Student: The target is a DUF4142 domain-containing protein from Streptomyces: MTAAHQGNLWEITTSQQAQSTATTACVKRVSADFIRDHRALDAGVVKAAARLGVALPFGQTGAQLRQTAALKSLAGTPAYDAAWLKAQYPAHVQTLALVDKVIASGTSPLVKSLAKSARPVVARHTQMVNHGVCQA

The starting minibinder is: QRIDVEGMSFDELKRLVQRLQREYPKASPERRAEIKAELARALDEAEKKFGGNIATYSQQMREGVLDAPD

Folding the sequences together gives this model.
């Protein structure tokens, strides 16, 4: 649950950044969907953590924050949109793989239920940024 | 009785929030209501002092726990 929570925080923050700094309509549309969906996914993770007594990390990692800052340095240029897409695709591929592992071999029925609910959302997002190409 | 968050550092607020999260499922309904109030105060203070890094975390804690039914 730690990785999913911090991943959701990163997705929300980098997608909010894209709303204000991306230059293409496609990235603006995809990032709007990412904000909505990752907020909902993470609210579910937070609720499950509360029910299980799991303390979630108090924010993102330093590496995540540095990654977000590196993207911001390209704000307002076509390079921003390319870098955002290049970061989003492998992140979603990794998340989809983790979701599949939890579904197949997770021990908590509650956590497995979250993974099953998340899978179609993460799969759809992965196609929207497929191989770093925006497909709104 | 009431936890005073105003003087707490980032690490103190982090430890408080995480302790409350671990206690939450073991708590009585009355204690859970107190924990939500304590979390709200701790998250408000963290946002005030430490801003952007904590703002998204705080929003998600509200959506998942504070503003949700038990």
């Amino acid at each position: 649950m730690t990785a999913a929570h911090q991943g959701n925080l990163w997705e929300i923050t980098t997608s909010q950044q894209a709303q204000s700094t991306a230059t293409t309509a496609c990235v603006k549309r995809v990032s709007a969907d990412f904000i909505r969906d990752h907020r909902a996914l993470d609210a579910g993770v937070v609720k499950a953590a509360a029910r299980l007594g799991v303390a979630l990390p108090f924010g993102q990692t330093g590496a995540q924050l540095r990654q977000t800052a590196a993207l911001k340095s390209l704000a307002g240029t076509p390079a921003y949109d390319a870098a955002w897409l290049k970061a989003q695709y492998p992140a979603h591929v990794q998340t989809l793989a983790l979701v599949d592992k939890v579904i197949a071999s997770g021990t908590s029925p509650l956590v497995k239920s979250l993974a099953k609910s998340a899978r179609p959302v993460v799969a759809r997002h992965t196609q929207m940024v497929n191989h770093g190409v925006c497909q709104a | 009785q009431r936890i005073d968050v105003e003087g707490m550092s980032f690490d103190e607020l982090k430890r408080l929030v995480q302790r409350l999260q671990r206690e939450y499922p073991k708590a009585s309904p009355e204690r859970r209501a107190e924990i939500k109030a304590e979390l709200a105060r701790a998250l408000d203070e963290a946002e005030k002092k430490f801003g952007g890094n904590i703002a998204t975390y705080s929003q998600q804690m509200r959506e998942g726990v504070l503003d949700a039914p038990d």

Tutor: Every structure and every effect on binding discussed here comes from computation, not from experiment.

Student: In binder helix 3, V65 rests against the target's V46. What does V65->F do?

Tutor: It is predicted to improve binding. F65 lies against the target's A50 instead, so the larger ring probably reaches a nonpolar patch that valine cannot. This mutant becomes the parent sequence.

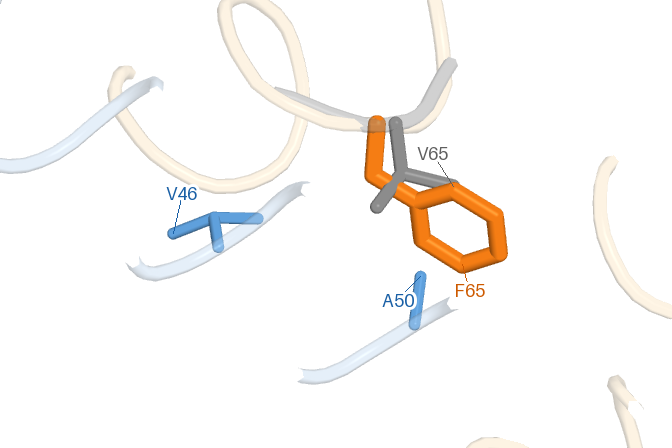
V65->F near target V46 and A50, with the old side chain gray, the new one orange and target residues blue. Dashes in these pictures mark polar contacts in a single prediction; a bond that most other predictions lack is treated as absent in the text.

Student: What about N53->R + P69->D? Both are in loops, with N53 against target L65 and P69 grazing target K47.

Tutor: The pair is expected to enhance affinity. R53 only brushes L65, D69 lightly meets target K47 and R51, and binder A68 settles against K47. An acid may suit that positive patch, though neither mutation can be credited separately. Both join the parent sequence.

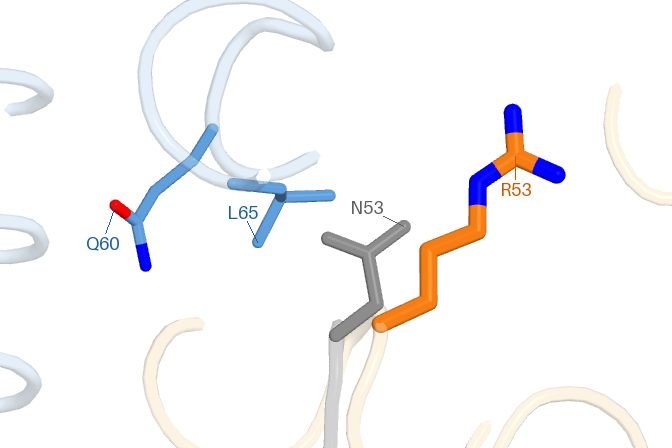
N53->R beside target Q60 and L65.

Student: In helix 1, Q18 touches target A55 and hydrogen-bonds to the backbone of target L56, while Y24 meets target A50. How does Q18->L + Y24->I fare?

Tutor: It is much less likely to bind, by the model. L18 keeps A55 but cannot make the hydrogen bond, and I24 has no stable contact. Binder Y57 gains a backbone bond to L56, but L13, P25 and A68 lose target contacts. The shorter residue at 24 may leave this edge unsupported, though either mutation could be responsible.

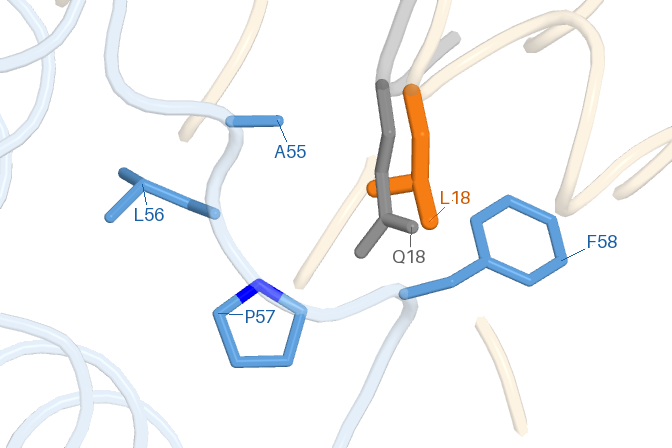
Q18->L with target A55, L56, P57 and F58.

Student: Binder L13 contacts target F58, and Q21 contacts target A55. What happens with L13->A + Q21->F?

Tutor: The combination is predicted to be deleterious. A13 still reaches F58, and F21 spreads over target A49, A50, V54 and A55. However, Q18 loses its hydrogen bond, R22 leaves A55, and Y57 leaves target L9. The new ring may displace its neighbors, or alanine may cover F58 too thinly.

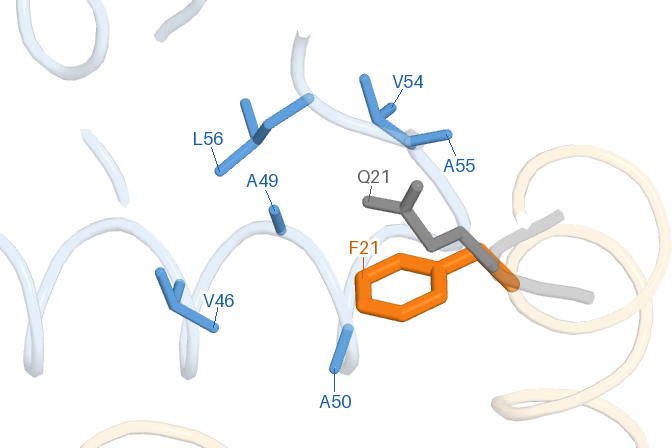
Q21->F among target V46, A49, A50, V54, A55 and L56.

Student: And K14->W + A68->Y? K14 lies along target F58, and A68 against target K47.

Tutor: Expected affinity falls sharply. W14 covers target L56, P57 and F58, and Y68 hydrogen-bonds to K47. Meanwhile Q18's hydrogen bond disappears, Y57 leaves target G59, and binder Q60 leaves L9. The added bulk seems to disturb the existing fit.

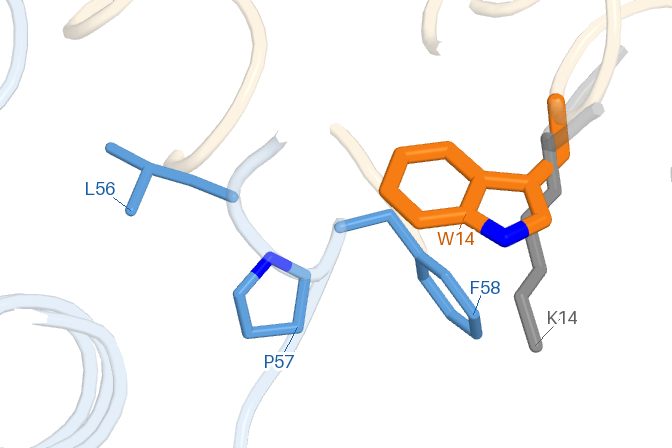
K14->W beside target L56, P57 and F58.

Student: Next is L13->Y + Q59->I. L13 touches F58, while Q59 in helix 3 skims target I12, Q16 and R39.

Tutor: This is predicted to impair binding severely. Y13 stays on F58, and I59 skims only R39. Q18's hydrogen bond goes, as do the contacts of R22 with A55 and Y24 with A50. Tyrosine might push helix 1 out of place, but the isoleucine could also contribute.

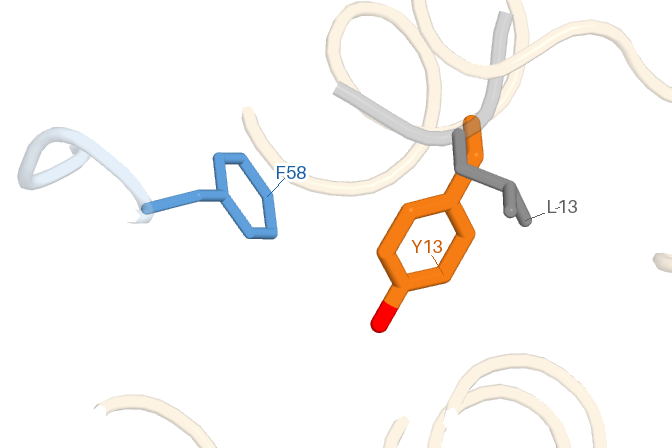
L13->Y next to target F58.

Student: What of L13->M + T56->S? L13 meets F58, and T56 in helix 3 touches target L9 and I12 while hydrogen-bonding to target T13.

Tutor: The model makes this mutant less likely to bind. M13 retains F58 and S56 retains the hydrogen bond, but the contacts with L9 and I12 vanish. Threonine's methyl group probably matters there, although methionine's share is unknown.

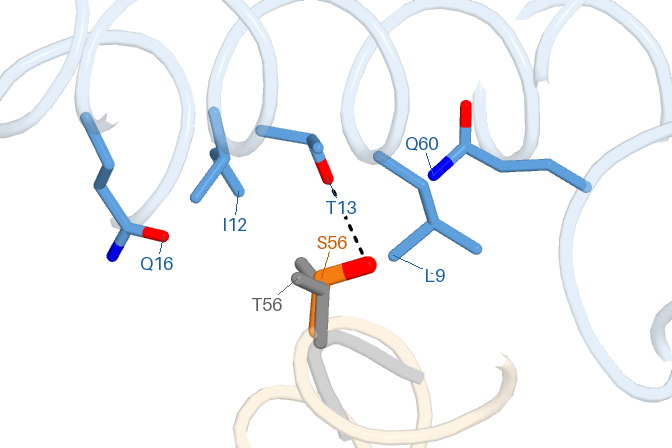
T56->S with target L9, I12, T13, Q16 and Q60.

Student: Suppose Q18->A is the only change, at the residue that touches A55 and bonds to L56's backbone?

Tutor: It is predicted to be neutral, and the parent sequence stays. A18 merely grazes A55 and makes no hydrogen bond. That bond therefore looks dispensable, and its loss alone is unlikely to explain the earlier declines.

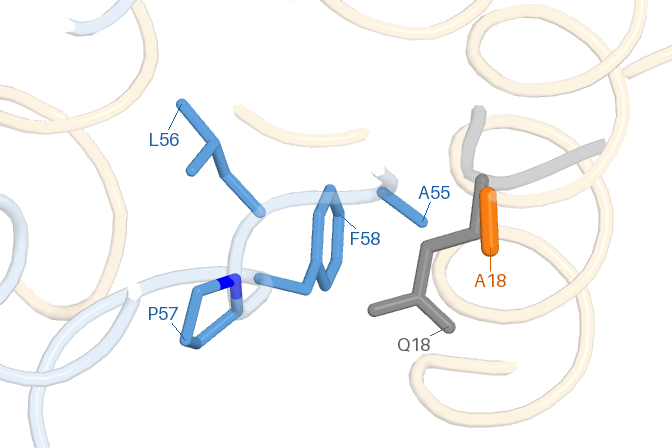
Q18->A with target A55, L56, P57 and F58.

Student: How about K14->R, where the lysine flanks F58?

Tutor: Expected affinity is about the same, so K14 remains. R14 also lies against F58. Both residues offer a long, flexible chain with a positive tip, which plausibly suits the side of an aromatic ring.

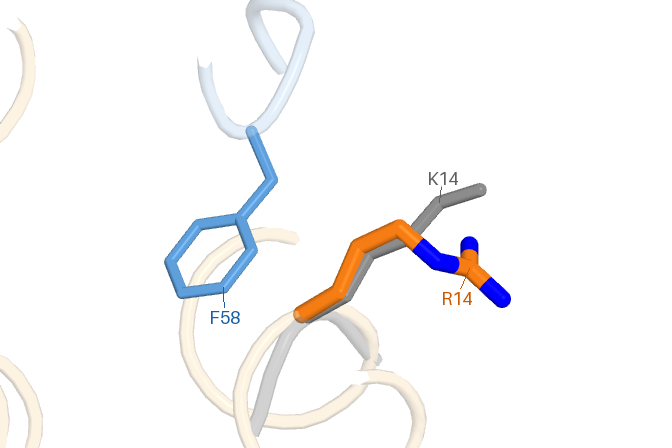
K14->R alongside target F58.

Student: And Q18->R, again replacing the glutamine that contacts A55 and L56?

Tutor: That is predicted to impair binding. R18 keeps A55 and loses the backbone bond. Since alanine gives up the same bond without a penalty, arginine's size or charge is the likelier cause.

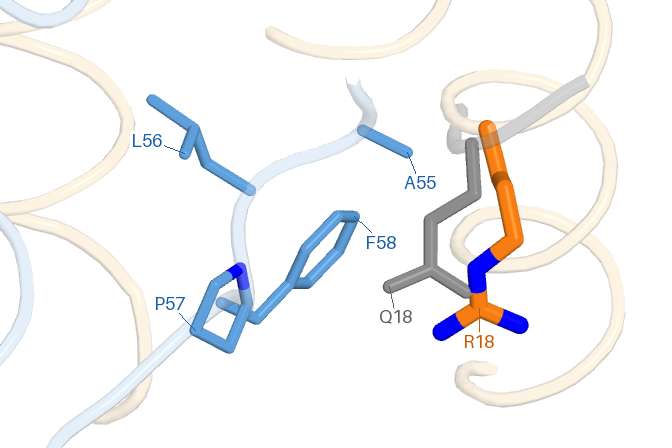
Q18->R with target A55, L56, P57 and F58.

Student: Binder Q60 touches target L9, I12, R39 and D42, hydrogen-bonding to D42 and to R39's backbone. G64 sits lightly by target A43, V46 and K47. What does Q60->K + G64->M do?

Tutor: It is far less likely to bind, by the model. No reliable bound arrangement emerges, so new contacts cannot be described. Lysine cannot reproduce the amide's ability to both donate and accept hydrogen bonds, and methionine may crowd the target helix. Either could contribute.

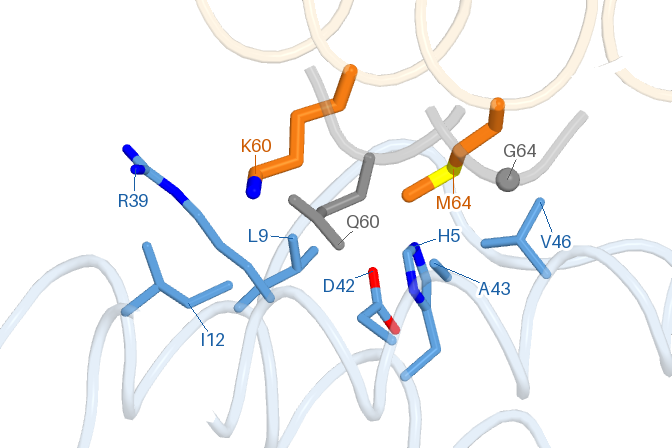
Q60->K + G64->M near target H5, L9, I12, R39, D42, A43 and V46.

Student: What does K14->F do to the position beside F58?

Tutor: It is expected to reduce affinity greatly. F14 touches both P57 and F58, and Y57 gains P57 but loses G59, while Q18's hydrogen bond breaks. The tryptophan mutant shows similar shifts. With arginine tolerated, this position seems to favor a flexible, positive side chain over a rigid ring.

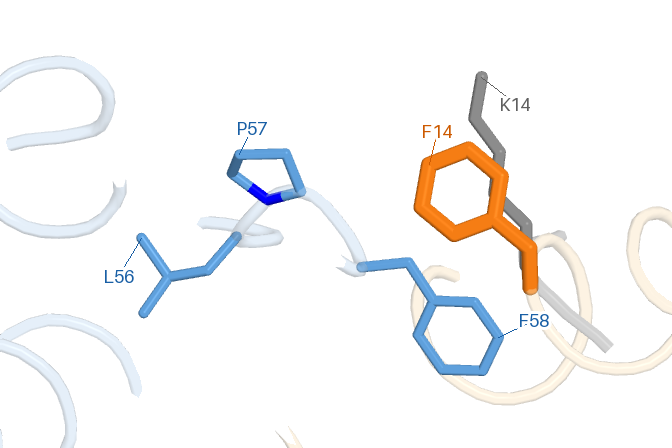
K14->F beside target L56, P57 and F58.

Student: Binder R22 leans on target A55. What about R22->M?

Tutor: Predicted binding hardly changes, and the parent sequence keeps R22. M22 makes the same contact, suggesting that it depends on the side chain's nonpolar stem rather than its charge.

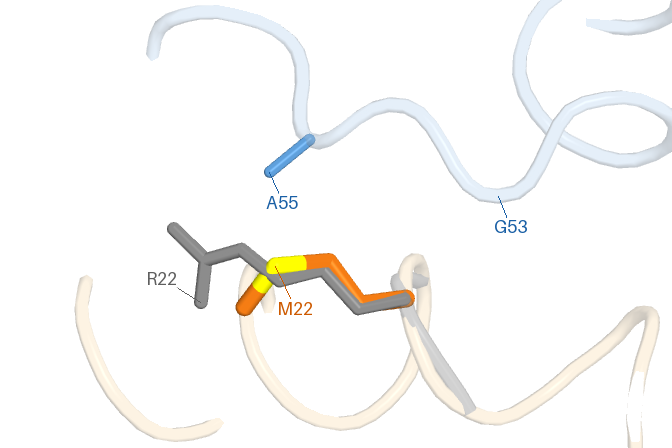
R22->M near target G53 and A55.

Student: Consider T56->L + G64->F. T56 contacts L9 and I12 and bonds to T13, and G64 is just within reach of A43, V46 and K47.

Tutor: Together they are predicted to be deleterious. L56 in the binder keeps L9 and I12 but lacks the hydrogen bond. F64 presses against A43, V46 and K47, while Q60 loses L9 and I12, and Y24 loses A50. The ring may wedge the helices apart, or the missing hydroxyl may be costly.

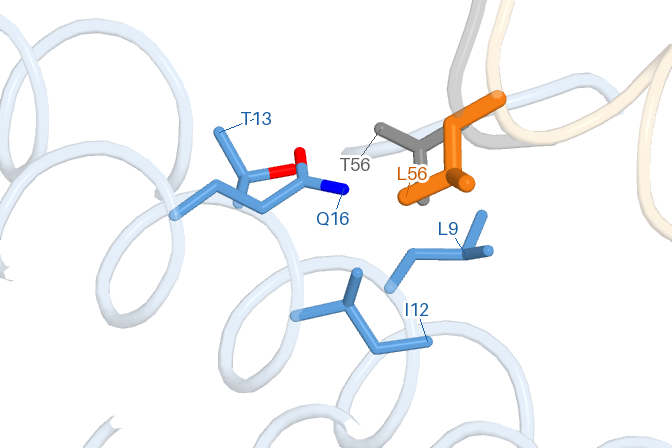
T56->L with target L9, I12, T13 and Q16.

Student: R53 brushes target L65, and E63 forms a salt bridge with target R39. How does R53->A + E63->K come out?

Tutor: The pair is predicted to be neutral and is not carried forward. A53 makes no lasting contact, and K63 trades the salt bridge for contact with target A43. Neither original interaction seems essential, unless the two mutations offset each other.

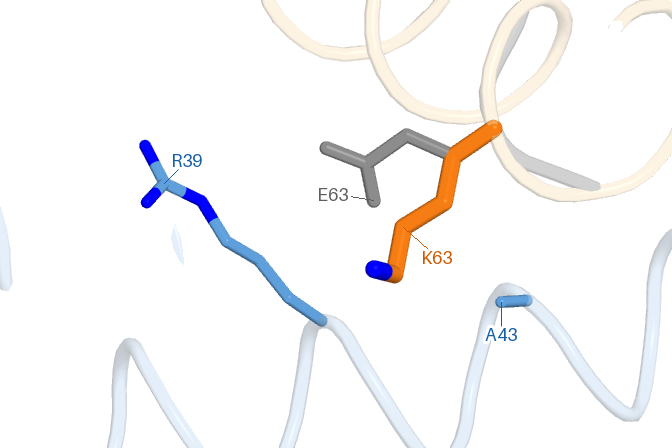
E63->K near target R39 and A43.

Student: What about P25->D, where the proline meets target R51 and G53?

Tutor: It is about as likely to bind, by the model, so P25 stays. D25 touches target L52 and G53 and forms no salt bridge with R51. This edge of the interface appears tolerant.

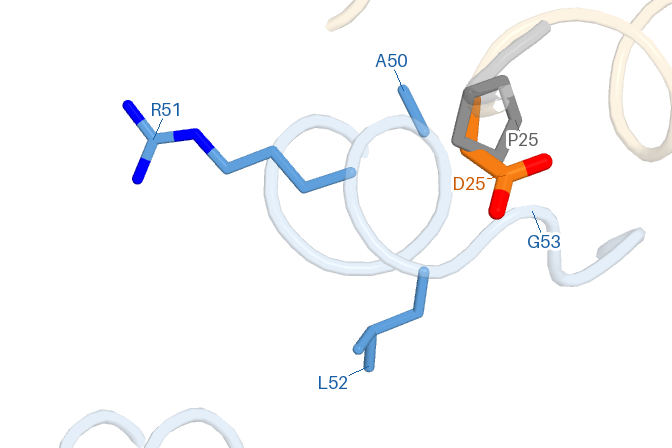
P25->D with target A50, R51, L52 and G53.

Student: And K14->E + G64->T? K14 flanks F58, and G64 grazes A43, V46 and K47.

Tutor: A large loss of affinity is expected. E14 stays against F58 and hydrogen-bonds to its backbone, and T64 contacts A43 and V46. Q18 and Y57 gain contacts with target L56, but Y57 leaves G59, and Q60 loses L9 and I12, as it does with F64. Crowding at 64 may dislodge Q60, though the charge reversal at 14 could matter too.

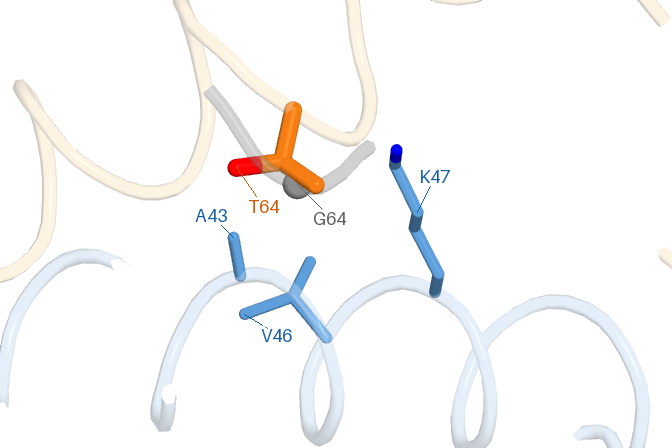
G64->T beside target A43, V46 and K47.

Student: In binder helix 2, A46 only just reaches target F58. What does A46->K do?

Tutor: It is predicted to be strongly deleterious. K46 makes fuller contact with F58, but T56 loses L9 and its hydrogen bond to T13, though it still touches T13. A long, charged residue probably fits poorly here and shifts helix 3.

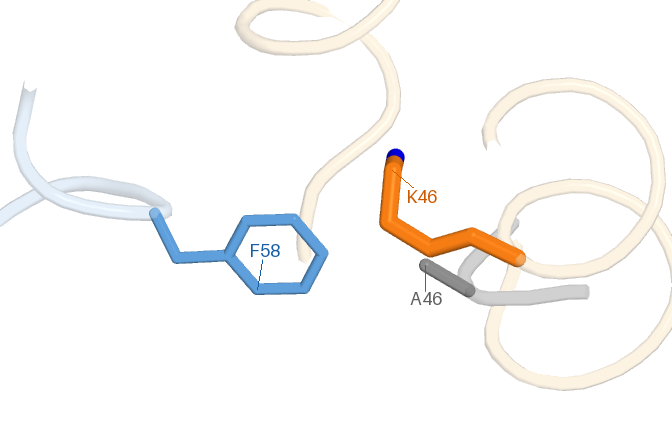
A46->K next to target F58.

Student: Which design is best overall?

Tutor: The one carrying V65->F + N53->R + P69->D. It is far more likely to bind than the start, by the model, and its interface is predicted with confidence. Its sequence is: QRIDVEGMSFDELKRLVQRLQREYPKASPERRAEIKAELARALDEAEKKFGGRIATYSQQMREGFLDADD

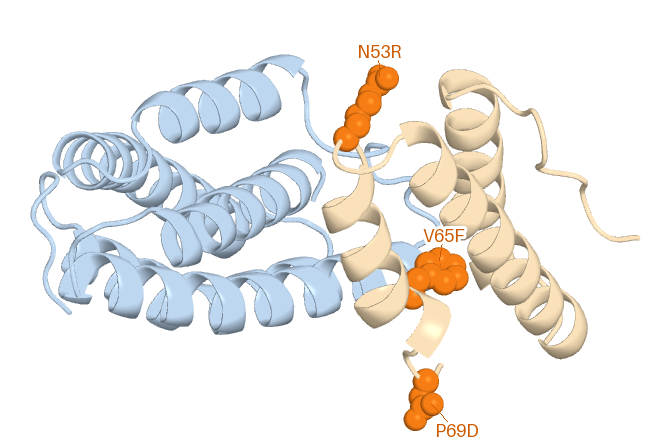
The final complex, with the target pale blue, the binder pale orange and side chains that differ from the start shown as orange spheres.

Student: So what does this target want from a binder?

Tutor: The predictions favor a close, largely nonpolar fit around target F58, supplied by binder F10, L13, K14, V17, I54 and Y57. Position 14 does best with lysine or arginine, and position 46 with alanine rather than lysine.

Along helix 3, they favor keeping T56, which offers a methyl to L9 and I12 and a hydroxyl to T13, and Q60, which bonds to R39 and D42. Glycine looks safest at 64, although every change at 56, 60 or 64 comes paired with another. Phenylalanine at 65 suits target A50, and R53 with D69 is favored as a pair.

Positions 22 and 25 appear more forgiving, and 18 accepts alanine but not arginine. The main thing to avoid is bulk around F58 or beneath helix 3, where new contacts repeatedly come with lost ones and weaker predicted binding.